The target was a bacterial protein of the pyridoxamine 5'-phosphate oxidase family, possibly a single domain of it. Its binding site combined a helical stretch with neighbouring strands and loops, and the binder was a nanobody (VHH).

Target sequence: MTLKEYFTTTEGTAVLSTADREGNVNSAIYARPHVMDDGRLAFLMRERLSYANISSNPRAAYLFKENGPGYQGKRLILNKVDESDDQELVESLRRTSHGSKKGDDITRVVYFQVTKELPLVGSGE

Starting nanobody: QVQLVESGGGSVQPGESLRLSCQASGRGSDLYKMAWYRQAPGKQRELVARISGSGFTKYGDSAWGRFTISRDNTRNTVYLQMTSLNVEDTAVYYCNGVGYRYSNGFEILRYWGRGTQVTVSS

On the target, L49, Y51, A52, S55 and S56 lay in the helical part, R21, E47, R48 and D85 in loops, and K80, D82, E83 and R108 in strands. Numbering runs sequentially along each chain, without an antibody scheme, and all mutations were in the binder. Every structure and outcome here was computed, not measured.

## Variant 1: K33M

K33 in CDR1 formed a salt bridge with target E47 but sat near the like charge of target R108. K33M likely favored complex formation, according to the prediction, and this variant became the parent sequence. M33 rested against target Y51, while binder R110 and R50 gained salt bridges to target E47 and E83, respectively. Some other contacts lapsed, including binder Y32's hydrogen bond to E47. Relief of charge repulsion may explain the gain.

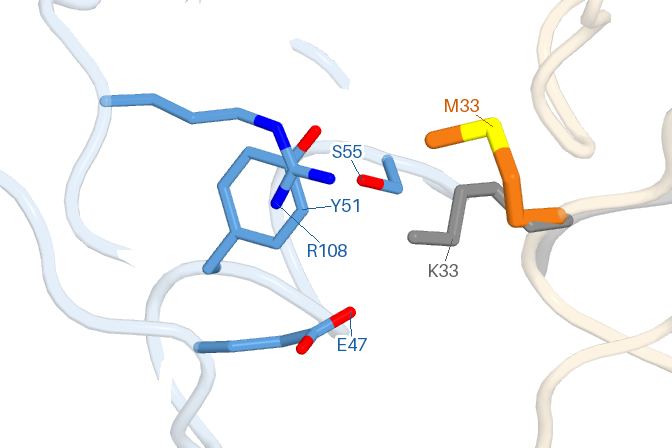
K33M beside target E47, Y51 and R108, with the old side chain gray, the new one orange and target residues blue. Here and below, any dashes link polar atoms that lie close in one sampled model; some don't hold up in repeat predictions, and the text doesn't count them.

## Variant 2: F56A

F56 in CDR2 lay against target D82 and E83. The F56A variant was dropped, as it was predicted to bind far worse than the parent sequence. A56 made no lasting contact, and a regained salt bridge from binder K58 to target D85 did not compensate. The ring probably covered strand surface that a methyl group could not reach.

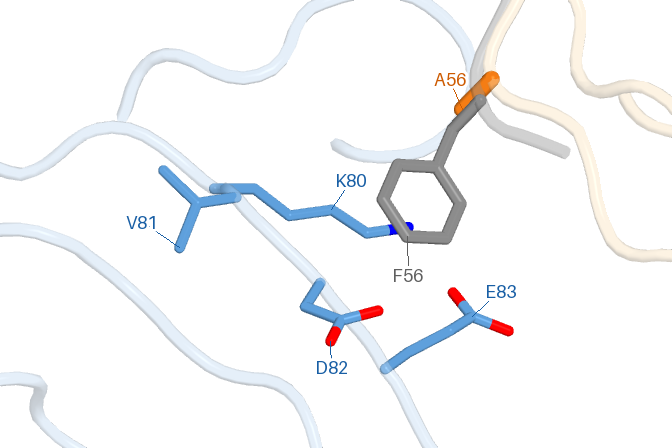
F56A with target K80, V81, D82 and E83.

## Variant 3: Y100V

Y100 in CDR3 touched target L49 and A52. For this binder, Y100V was roughly neutral for predicted binding and was not kept. V100 reached only L49. Binder Y32 regained its hydrogen bond to target E47, while binder I108 lost contact with that residue. These small shifts may have offset each other.

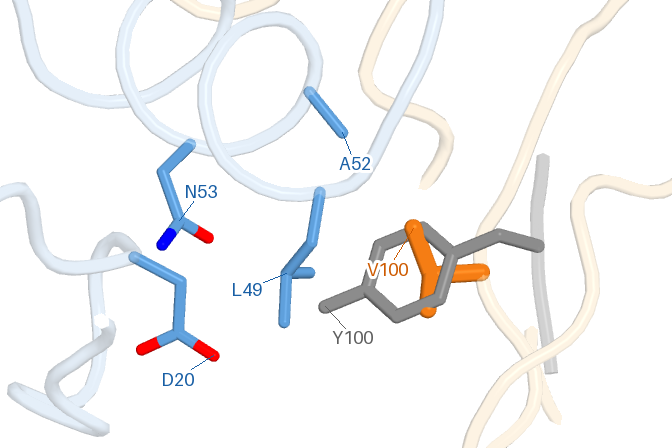
Y100V with target L49, A52 and N53.

## Variant 4: F106E and R110S

In CDR3, F106 rested on target R48 and L49, and R110 paired with target E47. By the model's reckoning, the F106E/R110S variant was a far weaker binder than the parent sequence. The complex could not be modelled reliably. Losing either the ring's packing or the salt bridge could have been responsible.

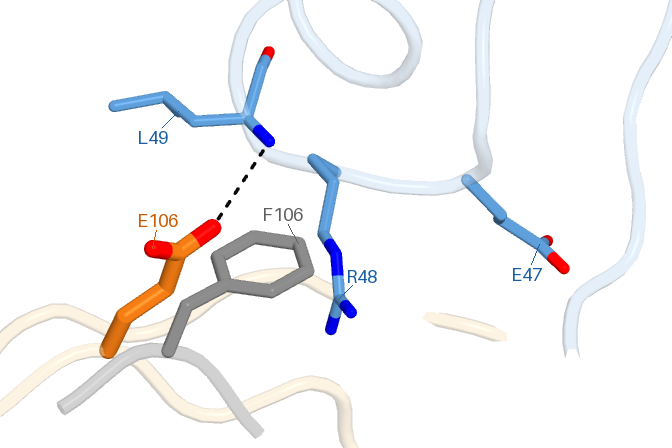
F106E with target E47, R48 and L49.

## Variant 5: F106V

Here F106, the ring over target R48 and L49, was changed alone. The computed verdict on F106V was greatly reduced binding. No dependable arrangement of the two proteins emerged. Since valine is also nonpolar, this position seemed to need phenylalanine's reach or flat face as well as its hydrophobicity.

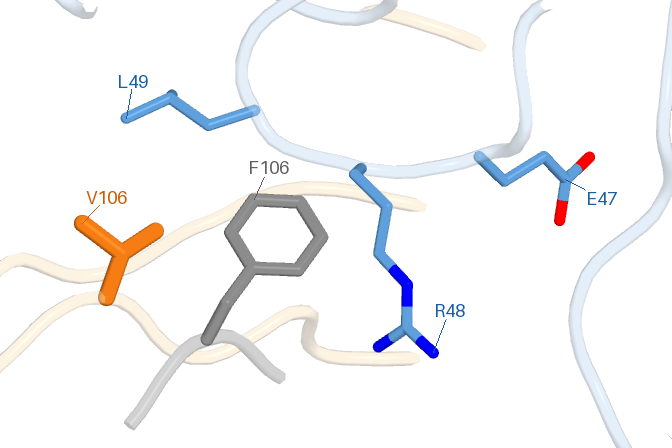
F106V beside target E47, R48 and L49.

## Variant 6: K58H and F106V

K58 in CDR2 made a salt bridge to target D82 and a hydrogen bond to the backbone of target E83, while F106 covered target R48 and L49. Together, K58H and F106V were predicted to strongly disfavor complex formation. The nanobody's placement was uncertain. F106V had already caused a large loss alone, so the effect of K58H could not be read.

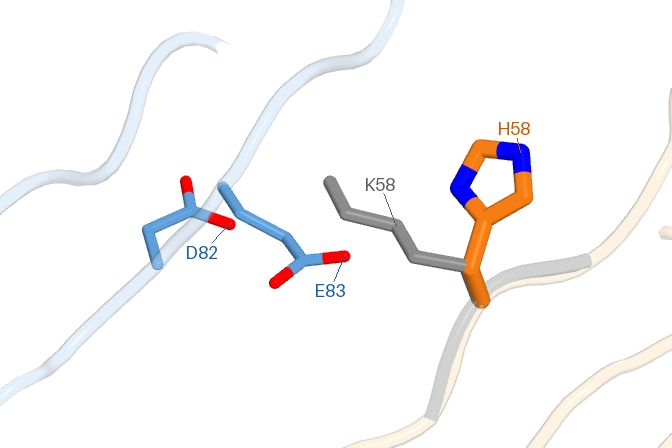
K58H near target D82 and E83, with the variant superimposed on the parent's pose.

## Variant 7: Y100L

Leucine replaced Y100, which lay on target L49 and A52. The Y100L variant was discarded, with much poorer predicted binding than the parent sequence. Yet L100 touched both target residues, and binder Y32 recovered its hydrogen bond to target E47. The contacts do not explain why leucine was costly where valine was tolerated.

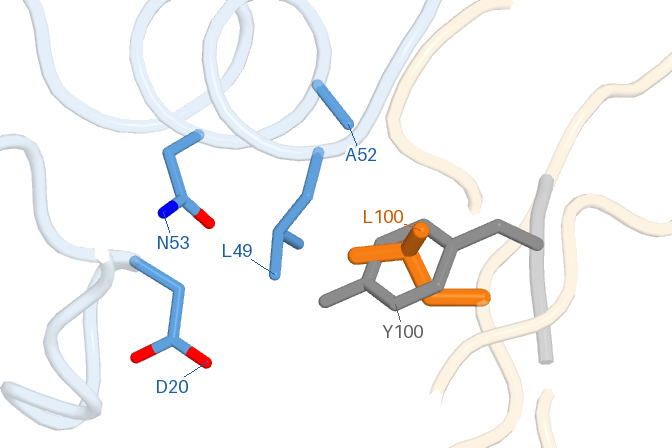
Y100L with target L49, A52 and N53.

## Variant 8: Y32F

Y32 in CDR1 sat against Y51, A52 and S55 on the target helix. For this binder, Y32F helped predicted binding, and it joined K33M in the parent sequence. F32 kept the same contacts. The tyrosine hydroxyl had lacked a steady hydrogen bond to the target in the parent, so removing it may have spared the cost of burying an unpaired polar group.

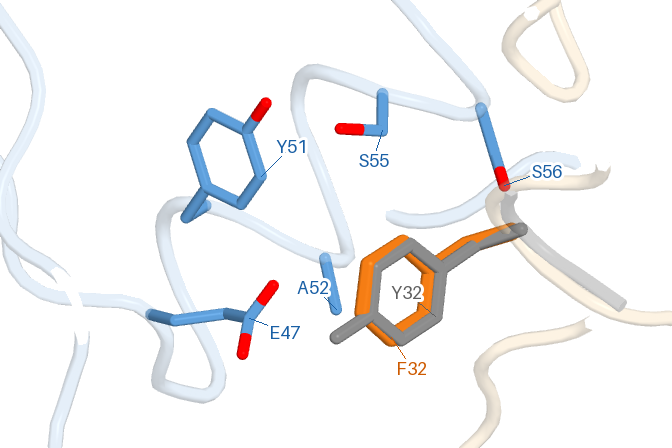
Y32F with target E47, Y51, A52 and S55.

## Variant 9: R50Y and K58L

In CDR2, R50 formed salt bridges with target E83 and D85, close to the like charge of target R108. Binder K58 engaged target D82 and the E83 backbone. The model rated the R50Y/K58L variant a much weaker binder than the parent sequence. Y50 touched and hydrogen-bonded to E83, L58 only grazed it, and binder M33 lost target Y51. Removing both positive charges from this acidic patch was the likely cause, though their shares could not be separated.

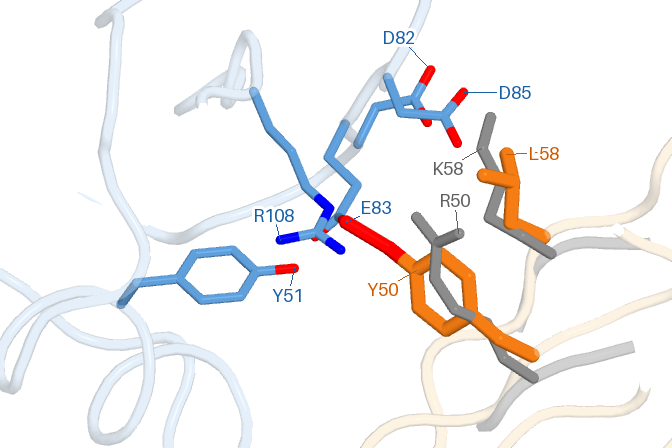
R50Y and K58L with target D82, E83, D85 and R108.

## Variant 10: D30Y and S52F

In the parent, D30 of CDR1 only brushed target R21, while S52 of CDR2 touched target S55 and hydrogen-bonded to its backbone. The verdict on D30Y with S52F was essentially unchanged predicted binding, and neither was retained. Y30 lightly touched target R21 and S56, and F52 lay on target S55 and E83. The new packing may have balanced the loss of the serine's hydrogen bond, binder R50's bridge to E83 and binder M33's contact with target Y51.

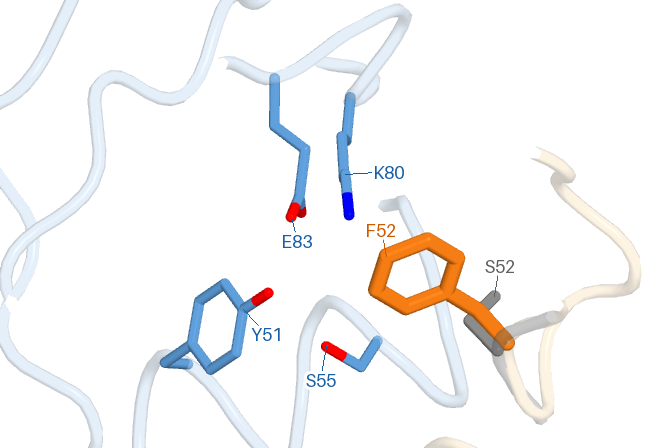
S52F with target Y51, S55, K80 and E83.

## Variant 11: F32L

Leucine replaced F32, whose ring met target Y51, A52 and S55. In the model, F32L strongly disfavored complex formation. There was no trustworthy structure from which to read new contacts. A branched aliphatic side chain may have fitted this helix face less well than a flat ring.

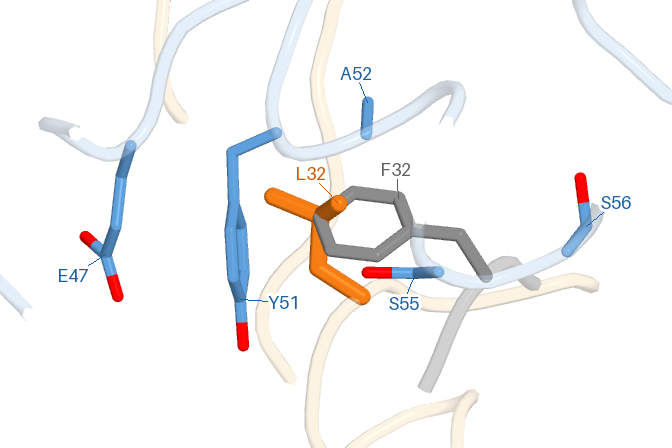
F32L with target Y51, A52 and S55.

## Variant 12: R50K and G53Q

R50 bridged to target E83 and D85, while G53, also in CDR2, used its backbone to hydrogen-bond with target R21 and the S55 backbone. The R50K/G53Q variant was a keeper, predicted to bind better, and became the parent sequence. K50 preserved both salt bridges and remained near target R108. Q53 kept the backbone bond to S55, lay against target R21 and S56, and hydrogen-bonded to S56, while binder M33 lost its contact with target Y51. The glutamine's added contacts offer a plausible reason, but neither mutation was tested alone.

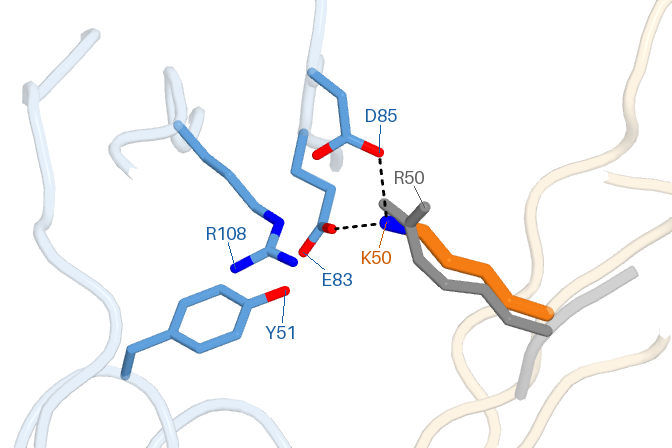
R50K with target E83, D85 and R108.

## Variant 13: F56R

F56 now spanned target K80, D82 and E83. For this binder, F56R severely hindered predicted binding. The model found no convincing placement for the nanobody. Despite the nearby acids, arginine did not substitute for phenylalanine, which together with F56A suggested that ring packing mattered here. Repulsion from K80 may also have contributed.

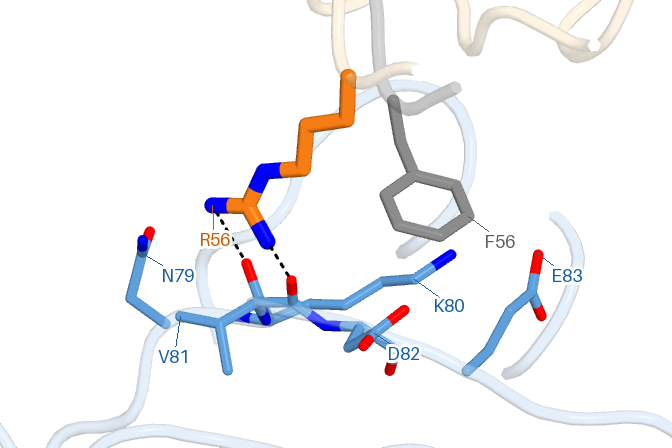
F56R beside target K80, D82 and E83.

## Variant 14: F32N

A small amide replaced the F32 ring on target Y51, A52 and S55. By the model's reckoning, the F32N variant was a weaker binder than the parent sequence. N32 hydrogen-bonded to S55 and the A52 backbone. Elsewhere, binder Y100 shifted from target L49 to E47, and binder K50 and Q53 lost their respective bonds to target D85 and S56. The new hydrogen bonds may have partly made up for the missing ring, something leucine could not do.

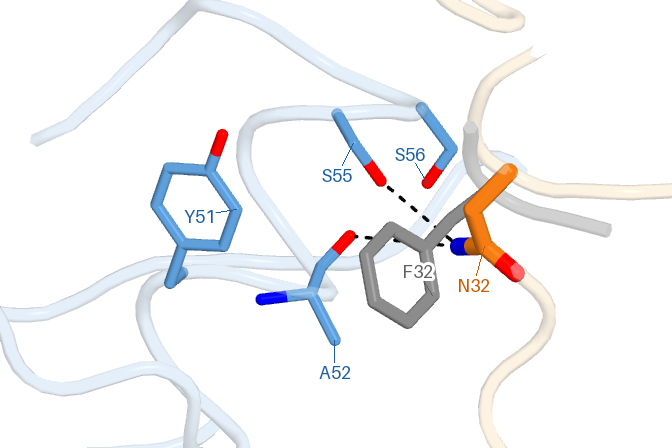
F32N with target Y51, A52, S55 and S56.

## Variant 15: Y102F

Y102 in CDR3 leaned on target L49. The computed verdict on Y102F was about the same binding, so the parent sequence stood. F102 also touched L49, suggesting that the hydroxyl contributed little.

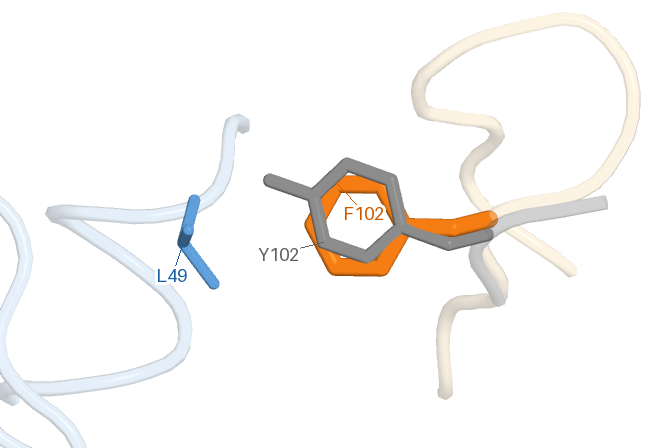
Y102F beside target L49.

## Variant 16: S52K

S52 contacted target S55 and hydrogen-bonded to its backbone. S52K was predicted to disfavor complex formation by a wide margin. Its bound geometry remained unresolved. Phenylalanine had been tolerated here alongside D30Y, so charge seemed a likelier cause than size alone, perhaps through repulsion from target K80.

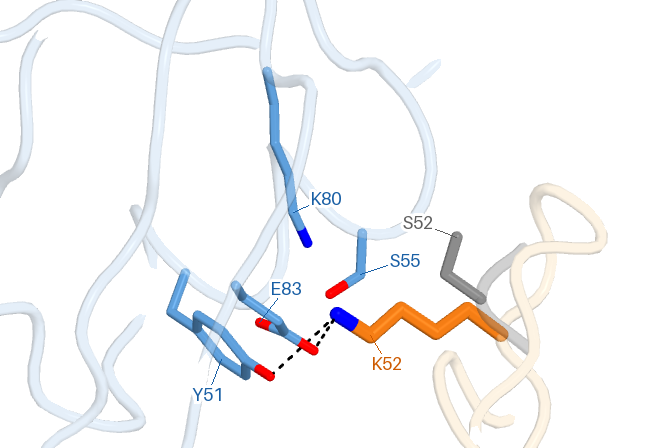
S52K with target Y51, S55, K80 and E83.

## Variant 17: F106N and R110A

F106 covered target R48 and L49, and R110 formed a salt bridge with target E47. The F106N/R110A variant was dropped, being expected to bind far worse than the parent sequence. It gave no reliable complex. This fitted the other losses seen on replacing F106, while the contribution of R110 stayed unknown.

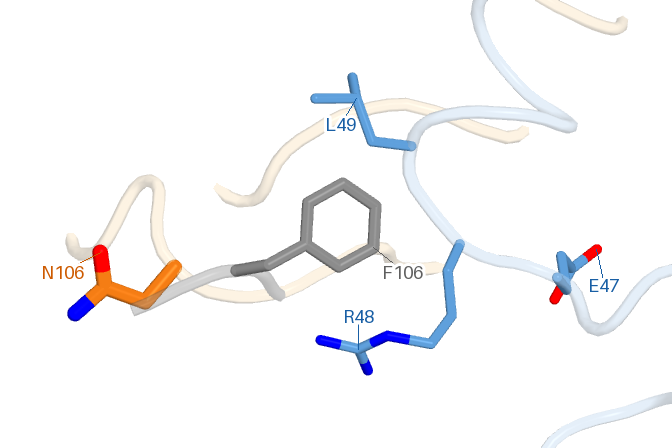
F106N near target E47, R48 and L49, with the variant superimposed on the parent's pose.

## The resulting design

The best design was variant 12, carrying Y32F, K33M, R50K and G53Q. It was predicted to bind far better than the starting nanobody, and its interface was modelled with confidence.

Final sequence: QVQLVESGGGSVQPGESLRLSCQASGRGSDLFMMAWYRQAPGKQRELVAKISQSGFTKYGDSAWGRFTISRDNTRNTVYLQMTSLNVEDTAVYYCNGVGYRYSNGFEILRYWGRGTQVTVSS

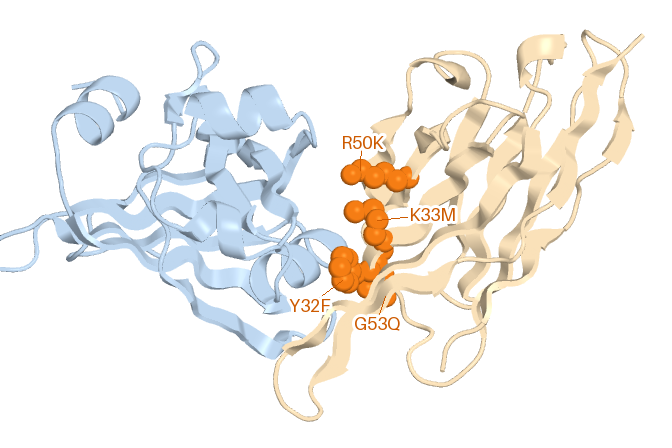
The whole final complex, with the target pale blue, the binder pale orange and side chains that differ from the start as orange spheres.

## What the target wants from a binder

The predictions favored phenylalanine at three binder positions: 32 against target Y51, A52 and S55; 56 across target K80, D82 and E83; and 106 over target R48 and L49. They also favored positive charges at binder 50 and 58, judged as a pair, facing target D82, E83 and D85. At binder 33, uncharged methionine was preferred to lysine, probably because target R108 was close, although M33 made no steady contact in the final complex.

Binder S52, Q53 and S54 hydrogen-bonded around target S55 and S56, with Q53 supported only in combination with K50. Binder D30 and R110 paired with target R21 and E47, but neither was tested alone. The hydroxyl of binder Y102 appeared dispensable, and position 100 accepted tyrosine or valine.

The predictions argued against replacing any of the three phenylalanines, removing both charges at binder 50 and 58, or placing lysine at 52 or leucine at 100.